# A nanobody against a PilZ domain-containing protein, mutation by mutation

The target, a PilZ domain-containing protein from Gammaproteobacteria: MPASTNGLAVQERRKLERHHVSSSLEVFDLDTGEFLGRVVDLHTEGLMLLSERPIELYRGYTLQVNLPMIFDGMREILLDARSLWHRESLAGGQYWTGLHFTHLPDASRRCIERMVGSA

The starting binder, a nanobody (VHH): QVQLVETGGGLVQPGGSLRLSCTASGFSVSSYFMNWVRQAPGKGLEWLSGIIPIFGITYYADSVKGRFTISRDNAKNTLYLQMNSLQPDDTAVYFCARIEFGLISSPRTYWGQGTQVTVSS

Backbone model:
């Protein structure tokens, strides 16, 4: 509901969503609009990201995680996280990154808890 | 203890198909990030596909997208890789892997013993 009252900001955020129609948990840097990668593991304290470029370590990010369907009334999860480690995956050009949540709004926390608990 | 056992490898002609199986014990395949990885002769490991607990979402490497399909059967506690349109470049030992998120450190990986796939004319 509140997103619809922020016309220009909502449009800029919706541009991120129009970039990919996917059945994956896609992750965007909310500040730049850049697609970062996809969630491959999720906990209440952090997530693991699969990306096609290295994610700079020890950096804070404001992330938008797009859901593949509406879940717990949400189409996306917003959170702040810091990258703590990465490693090149097994093929060149892919990377795994561990991100620790530094700020998790209550709605996002509840949504994540339900996603992890429903698995 | 965590165990992963791959089966279903073999010799196949180019253009052929195989289905690999990975039977898990000590944990539920539906509860973890489960993956297929291969290692061609003289080369490093290559991640192929993964399936995560959250919504059962599947991911694929570009090299196999459209040809390979990951799936799981929770009742049999088994992960599958359906491989179609196999080519000589797909020749490798194929591993099933559980990749466990480490919050502070790089992920812990539990491997099976692997199954050989040979694609040869």
């Amino acid at each position: 509901m509140p997103a619809s009252t922020n016309g220009l900001a909502v449009q800029e955020r919706r541009k991120l969503e129009r970039h990919h129609v996917s059945s994956s948990l896609e992750v965007f840097d909310l500040d730049t609009g850049e697609f970062l990668g996809r969630v491959v593991d999720l906990h209440t304290e952090g997530l693991m990201l699969l990306s096609e470029r290295p994610i700079e370590l020890y950096r804070g990010y404001t992330l938008q995680v797009n859901l593949p369907m509406i879940f717990d009334g949400m189409r996306e999860i917003l959170l702040d996280a810091r990258s703590l480690w990465h490693r090149e995956s097994l093929a060149g050009g892919q990377y795994w990154t561990g991100l620790h949540f530094t700020h998790l709004p209550d709605a996002s926390r509840r949504c994540i808890e339900r996603m992890v608990g429903s698995a | 203890q965590v165990q992963l056992v791959e089966t279903g490898g073999g010799l196949v002609q180019p253009g052929g198909s195989l289905r690999l199986s990975c039977t898990a014990s000590g944990f539920s395949v539906s509860s973890y990030f489960m993956n297929w990885v291969r290692q061609a002769p003289g080369k490093g490991l290559e991640w192929l596909s993964g399936i995560i607990p959250i919504f059962g979402i599947t991911y694929y490497a570009d090299s196999v997208k459209g040809r390979f399909t990951i799936s799981r059967d929770n009742a049999k506690n088994t992960l599958y890789l359906q491989m179609n349109s196999l080519q000589p470049d797909d020749t490798a030992v194929y591993f099933c892997a559980r990749i466990e998120f480490g919050l502070i450190s790089s992920p812990r990986t539990y491997w099976g013993q692997g199954t050989q796939v040979t694609v040869s004319s």

The site was built mainly from the target's strands and loops. The binder's CDR1 loop met target Val40 and Met48, CDR2 reached a nonpolar patch around target Leu25, Pro68 and Met115, and CDR3 lay along target Trp85. Residues are numbered sequentially along each chain, not by an antibody scheme.

All structures and binding outcomes described here were computed by a model, and none was measured. Each mutant was made from, and compared with, the best design so far, called the template.

## Contact residues across the three loops

Tyr59Glu, in CDR2, scored about level with the template and was not kept. The tyrosine had rested against target Ser24, Arg38, Val39 and Val40 and hydrogen-bonded to the backbone of target Leu25 and Val39. Glutamate instead formed a hydrogen bond with Ser24 and a salt bridge with Arg38, which may have offset the loss of the ring.

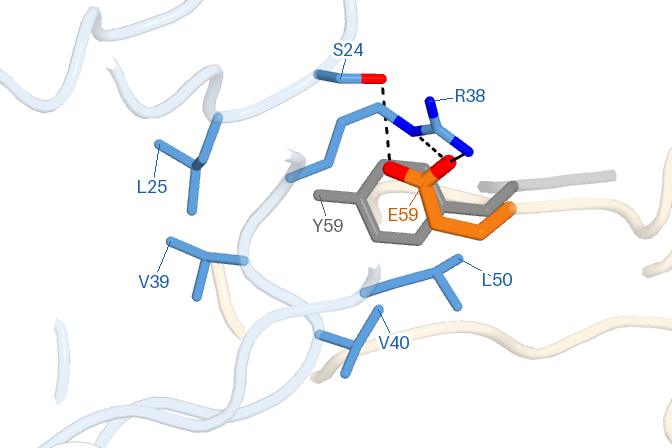
Tyr59Glu, with the old side chain in gray, the new one in orange, and target residues including Ser24, Arg38 and Val39 in blue. Here and below, any dashes link polar atoms that lie close in one sampled model; the text counts only contacts that most of the models share.

Leu103Gln, in CDR3, decreased predicted affinity. Leucine had lain against target Glu45 and His100, whereas glutamine found no lasting partner. Even polar residues offer carbon surfaces, and leucine probably covered these better. Elsewhere, binder Tyr59 lost its hydrogen bond to target Leu25, and target Trp96 exchanged contact with binder Pro107 for binder Trp47.

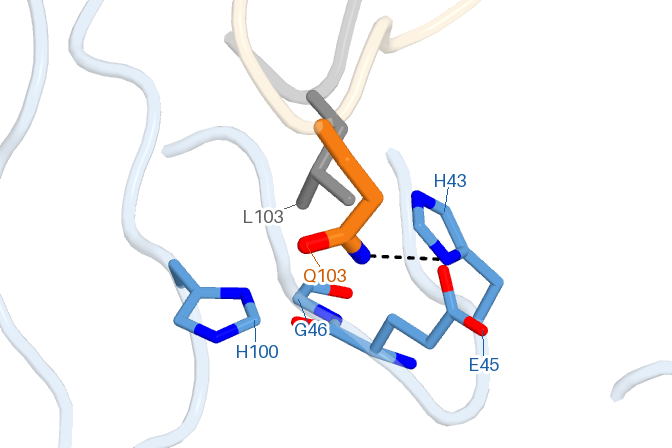
Leu103Gln beside target His43, Glu45 and His100.

With Phe33Glu, in CDR1, the modelled interaction became far weaker. Phenylalanine had covered target Val40 and Met48, and the mutant could not be placed confidently on the target. A likely reason was the cost of stripping water from a charged group to set it against nonpolar side chains.

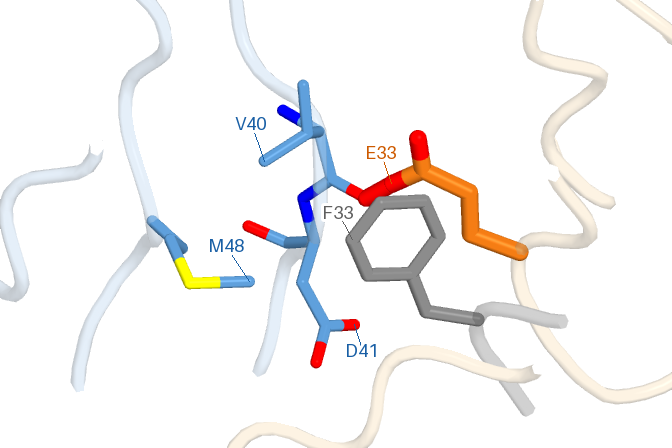
Phe33Glu with target Val40, Asp41 and Met48.

Phe55Thr, in CDR2, scored far below the template. The ring had touched target Pro68, Met69, Phe71 and Met115, a broad hydrophobic patch. No reliable binding arrangement emerged for the mutant, but short, polar threonine was plausibly a poor match for that surface.

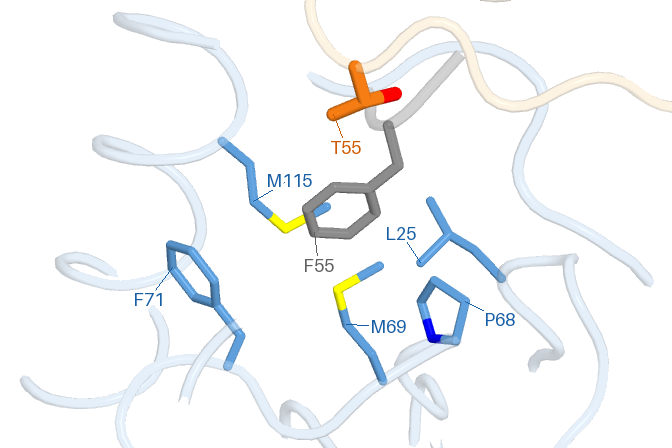
Phe55Thr with target Pro68, Met69, Phe71 and Met115.

Ile52Tyr, also in CDR2, caused a large decrease in predicted affinity. Isoleucine had sat against target Val40. The much bulkier tyrosine may not have fitted there, although the mutant's position was too uncertain to show this.

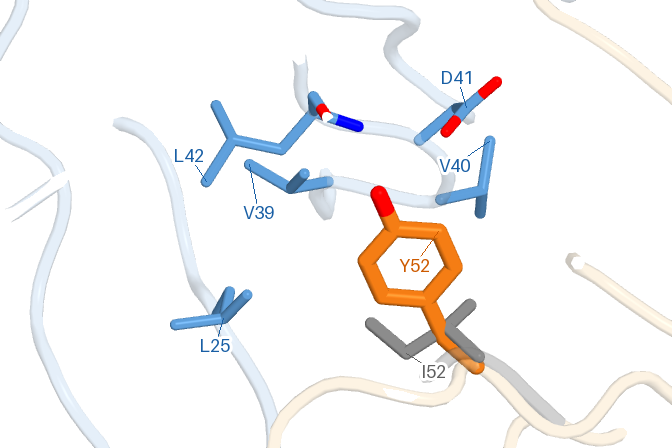
Ile52Tyr laid onto the template's pose, near target Leu25, Val40 and Leu42.

Phe33Lys made the modelled interaction far weaker. The ring's contacts with target Val40 and Met48 gave way to an uncertain complex, even though target Asp41 offered an opposite charge nearby. Since both charges had now fared badly, the problem seemed to be the loss of nonpolar packing more than the sign of the charge.

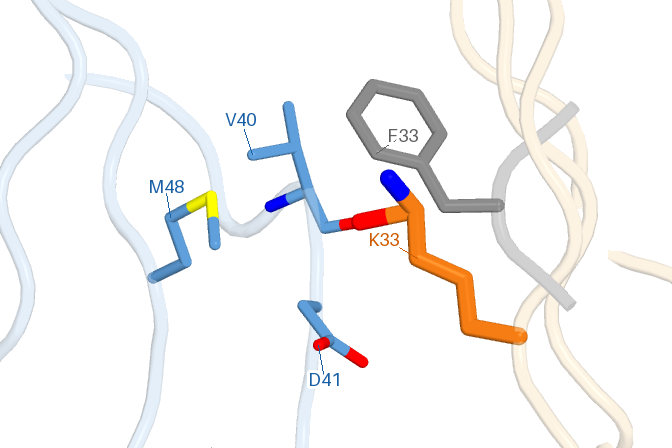
Phe33Lys near target Val40, Asp41 and Met48.

Leu103Phe scored far below the template. Leucine's fit against target Glu45 and His100 was lost, with no dependable arrangement in its place. Hydrophobicity alone was apparently insufficient here, and a rigid, flat ring may have been unable to occupy the space that suited a branched chain.

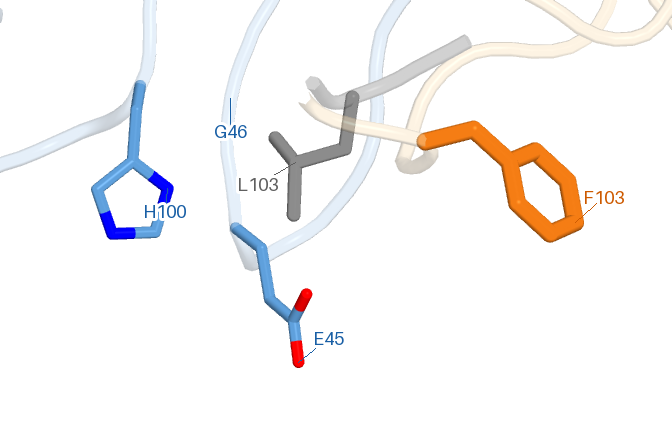
Leu103Phe with target Glu45, Gly46 and His100.

For Tyr59Ser, predicted affinity decreased sharply, and the model could not settle on a complex. Serine was probably too short either to reproduce tyrosine's packing and backbone hydrogen bonds or to reach target Arg38 as glutamate had.

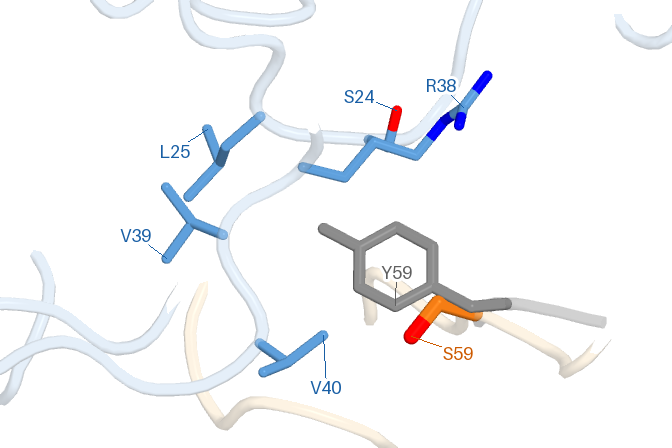
Tyr59Ser with target Ser24, Arg38, Val39 and Val40.

Phe55Met weakened the modelled interaction. Methionine still reached target Pro68 and Met115 but missed Met69 and Phe71, and binder Ile54 lost touch with target Leu25. A flexible nonpolar chain thus seemed a partial substitute for the ring, and it cost less than threonine had.

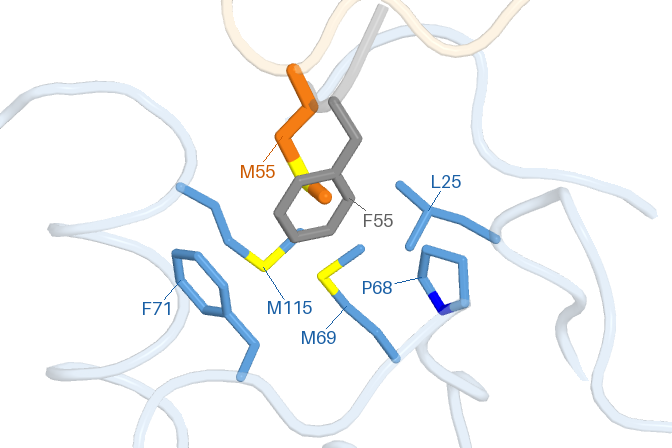
Phe55Met among target Pro68, Met69, Phe71 and Met115.

Phe33Asn scored below the template, though less severely than the charged replacements. Again the binder had no trustworthy placement. A neutral amide would avoid burying a charge, but would presumably still cover target Val40 and Met48 poorly. The starting design remained the template.

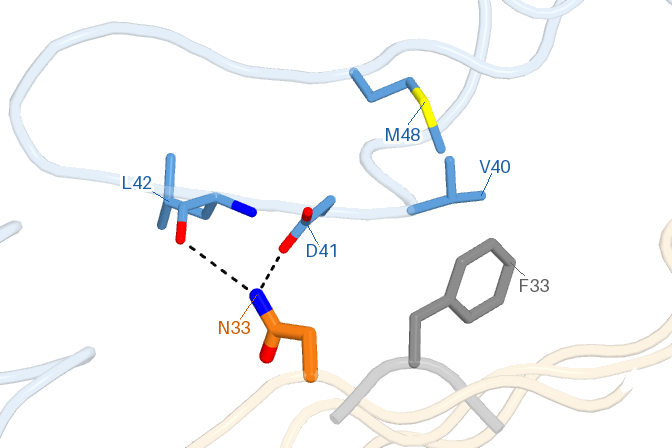
Phe33Asn with target Val40, Asp41, Leu42 and Met48.

## CDR3 along target Trp85

Gly102Ser increased predicted affinity, and this mutant became the template. Both residues made a backbone hydrogen bond to target Trp85, and serine added no contact, so the contacts did not explain the gain. Serine allows fewer backbone conformations than glycine, which might have steadied the loop.

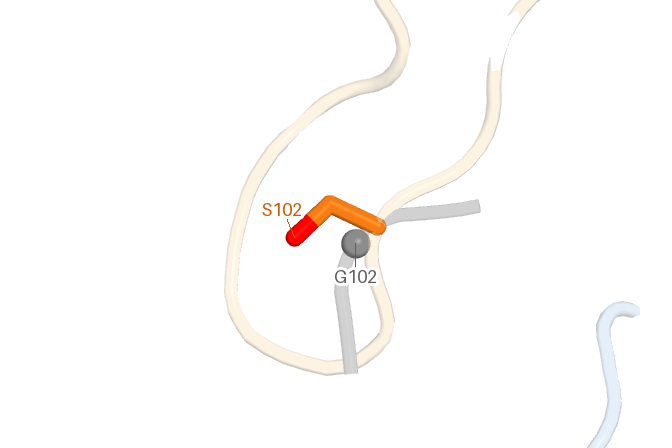
Gly102Ser, with no target residue close enough to be drawn.

Ser106Glu scored below this new template. Serine had only grazed target Arg87, while glutamate formed a salt bridge with it, and binder Trp47 gained contact with target Leu50. These additions did not account for the decline. A salt bridge can fail to repay the cost of shedding water and immobilizing long side chains, which may have happened here.

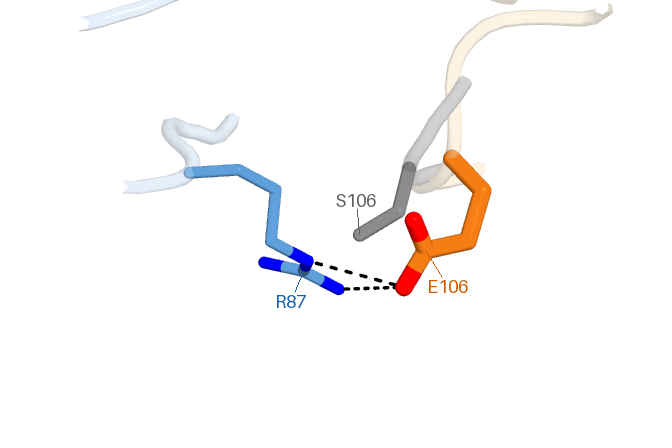
Ser106Glu beside target Arg87.

With Ile104Phe, the modelled interaction grew stronger, and the mutation was carried forward alongside Gly102Ser. Isoleucine had made only glancing contact with target Trp85, whereas phenylalanine settled against target Leu84. The larger side chain appeared to reach nonpolar surface that had gone unused.

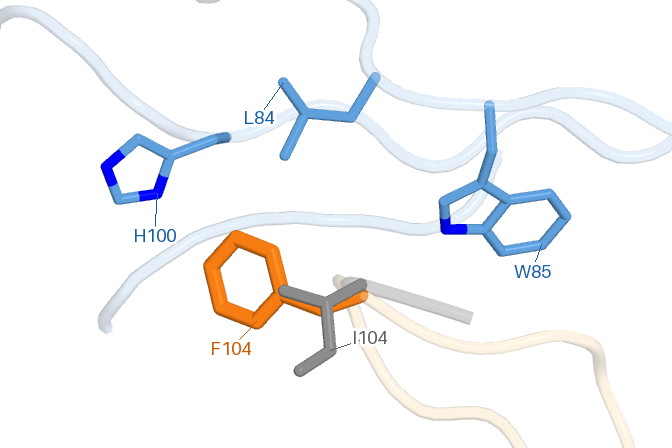
Ile104Phe with target Leu84, Trp85 and His100.

Ser106Gly left predicted affinity about the same, so serine stayed. A faint contact with target Arg87 was exchanged for a faint one with target Trp85, suggesting that this side chain contributed little. Binder Phe55 and Phe101 gained contacts with target Leu25 and Trp85, respectively, without a clear benefit.

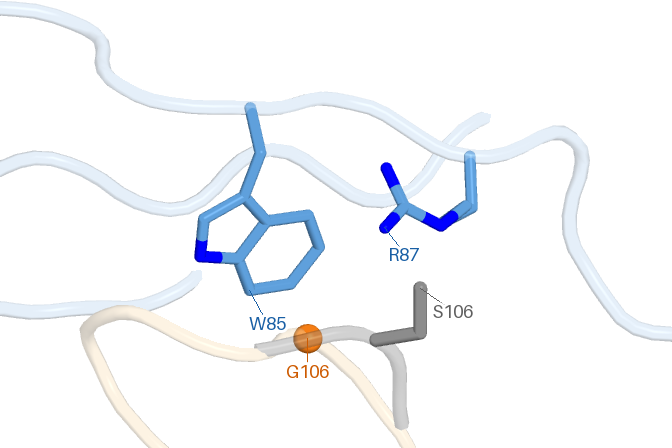
Ser106Gly near target Trp85 and Arg87.

## The strand surface around target Val40 and Trp96

Ile52Val scored on a par with the template and was not adopted. Valine met target Val40 just as isoleucine had, and binder Phe101 gained contact with target Trp85. Taken with the tyrosine mutant, this suggested a position that accepted a small trim but little extra bulk.

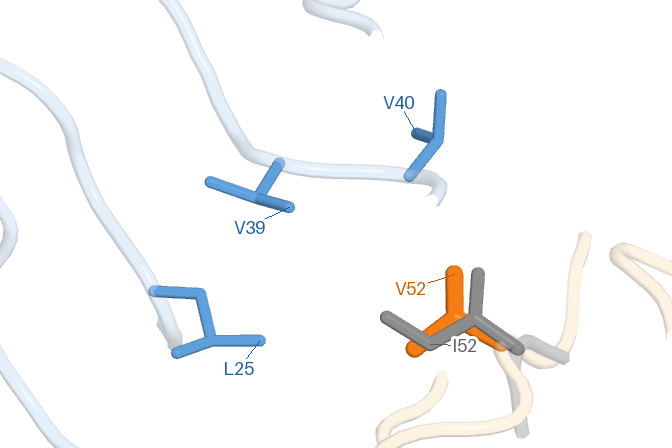
Ile52Val with target Leu25, Val39 and Val40.

Ile99Tyr, in CDR3, decreased predicted affinity. Tyrosine retained isoleucine's contacts with target Leu90 and Trp96 and added a hydrogen bond to Trp96, so the contacts alone gave no explanation. Accommodating the ring or partly burying its hydroxyl may have cost more than the bond returned.

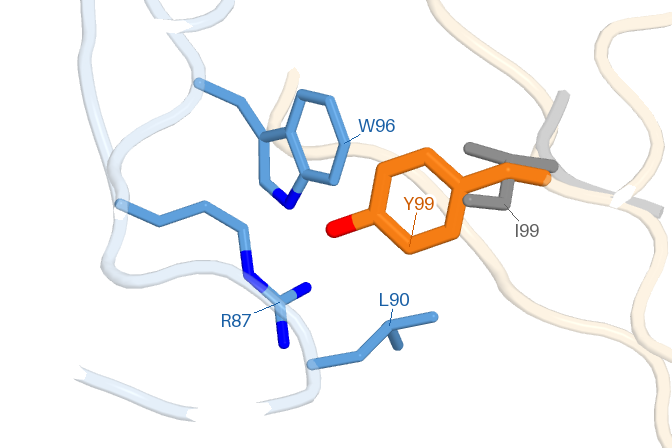
Ile99Tyr beside target Arg87, Leu90 and Trp96.

Phe33Tyr scored above the template and joined the two retained mutations. In that template, phenylalanine had rested only on target Val40, whereas tyrosine reached target Met48 and Trp96 as well. Unlike the earlier replacements here, it preserved the aromatic ring, and its wider coverage probably outweighed a lost contact between binder Thr109 and target Leu90.

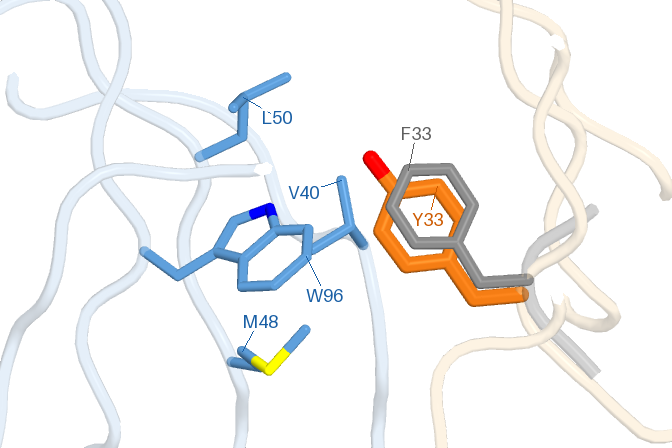
Phe33Tyr with target Val40, Met48, Leu50 and Trp96.

## CDR2 and the patch around target Pro68

Phe55Gly made the modelled interaction weaker. Glycine held none of the ring's contacts with target Pro68, Met69, Phe71 and Met115, although binder Ile57 picked up Pro68 and binder Pro107 met target Arg87. Those gains may have softened the loss. The penalty was smaller than threonine's, but the templates differed, so the two were not directly comparable.

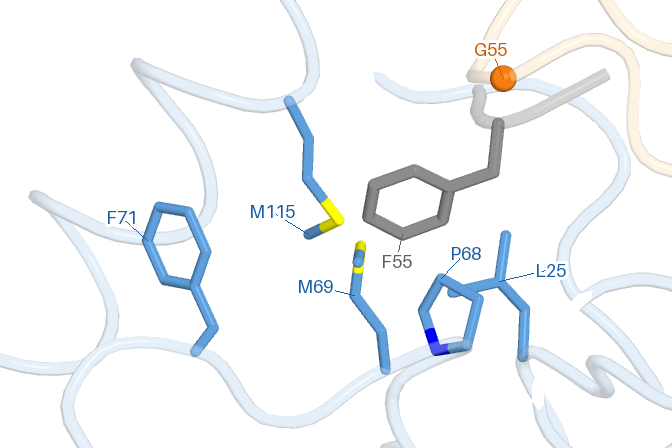
Phe55Gly with target Pro68, Met69, Phe71 and Met115.

After Phe55Tyr, predicted affinity was essentially unchanged, and the template stood. Tyrosine kept target Pro68 and Met69 but traded Phe71 and Met115 for target Ser118, while binder Tyr59 lost contact with target Ser24. An aromatic ring seemed able to serve this patch with either set of neighbors.

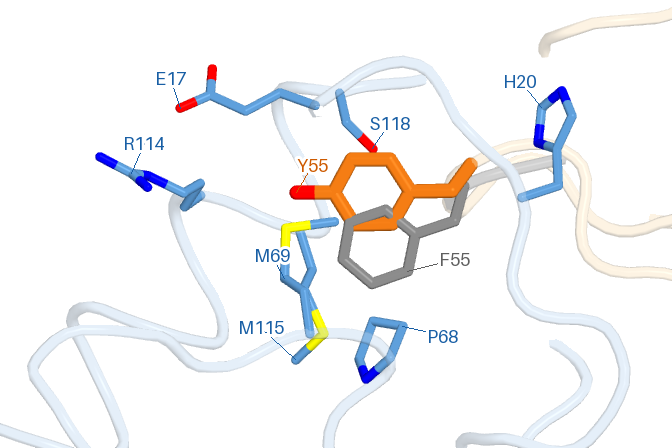
Phe55Tyr near target Pro68, Met69, Met115 and Ser118.

## The whole interface

The best design carried Phe33Tyr, Gly102Ser and Ile104Phe. It scored far above the starting nanobody, and its interface was predicted with confidence.

Its sequence: QVQLVETGGGLVQPGGSLRLSCTASGFSVSSYYMNWVRQAPGKGLEWLSGIIPIFGITYYADSVKGRFTISRDNAKNTLYLQMNSLQPDDTAVYFCARIEFSLFSSPRTYWGQGTQVTVSS

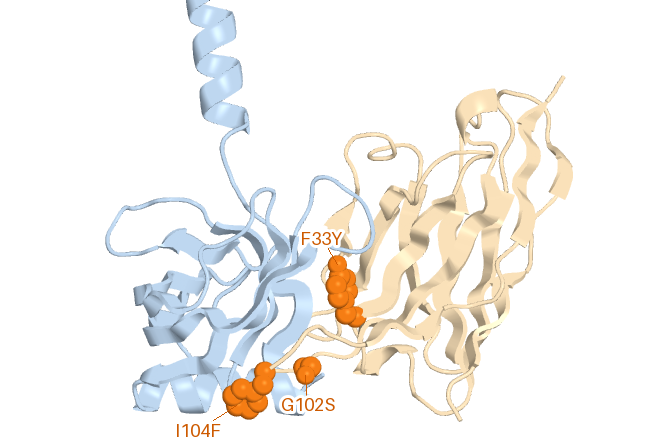
The final complex, with the target in pale blue, the binder in pale orange, and side chains that differ from the start as orange spheres.

The predictions favored aromatic rings on two nonpolar surfaces of the target. At binder position 33, facing target Val40, Met48 and Trp96, tyrosine did best, followed by phenylalanine. At binder position 55, on the patch around target Pro68 and Met69, either ring served. Binder position 59 accepted tyrosine or glutamate, both long enough to make polar contacts in the region of target Ser24, Arg38 and Val39.

Elsewhere, the predictions favored branched aliphatic side chains: isoleucine or valine at binder position 52 against target Val40, isoleucine at 99 against target Leu90 and Trp96, and leucine at 103 against target Glu45 and His100. CDR3 held target Trp85 through backbone hydrogen bonds and did best with serine at 102 and with phenylalanine at 104 reaching target Leu84. A small residue, serine or glycine, sufficed at binder position 106.

The binder changes to avoid, by these predictions, were a charge or a small amide at 33, loss of the ring at 55, serine at 59, glutamine at 103, glutamate at 106, and the aromatic replacements tried at 52, 99 and 103. Overall, the model favored side chains that matched the shape and chemistry of the surface they faced, and an added hydrogen bond or salt bridge did not by itself increase predicted affinity.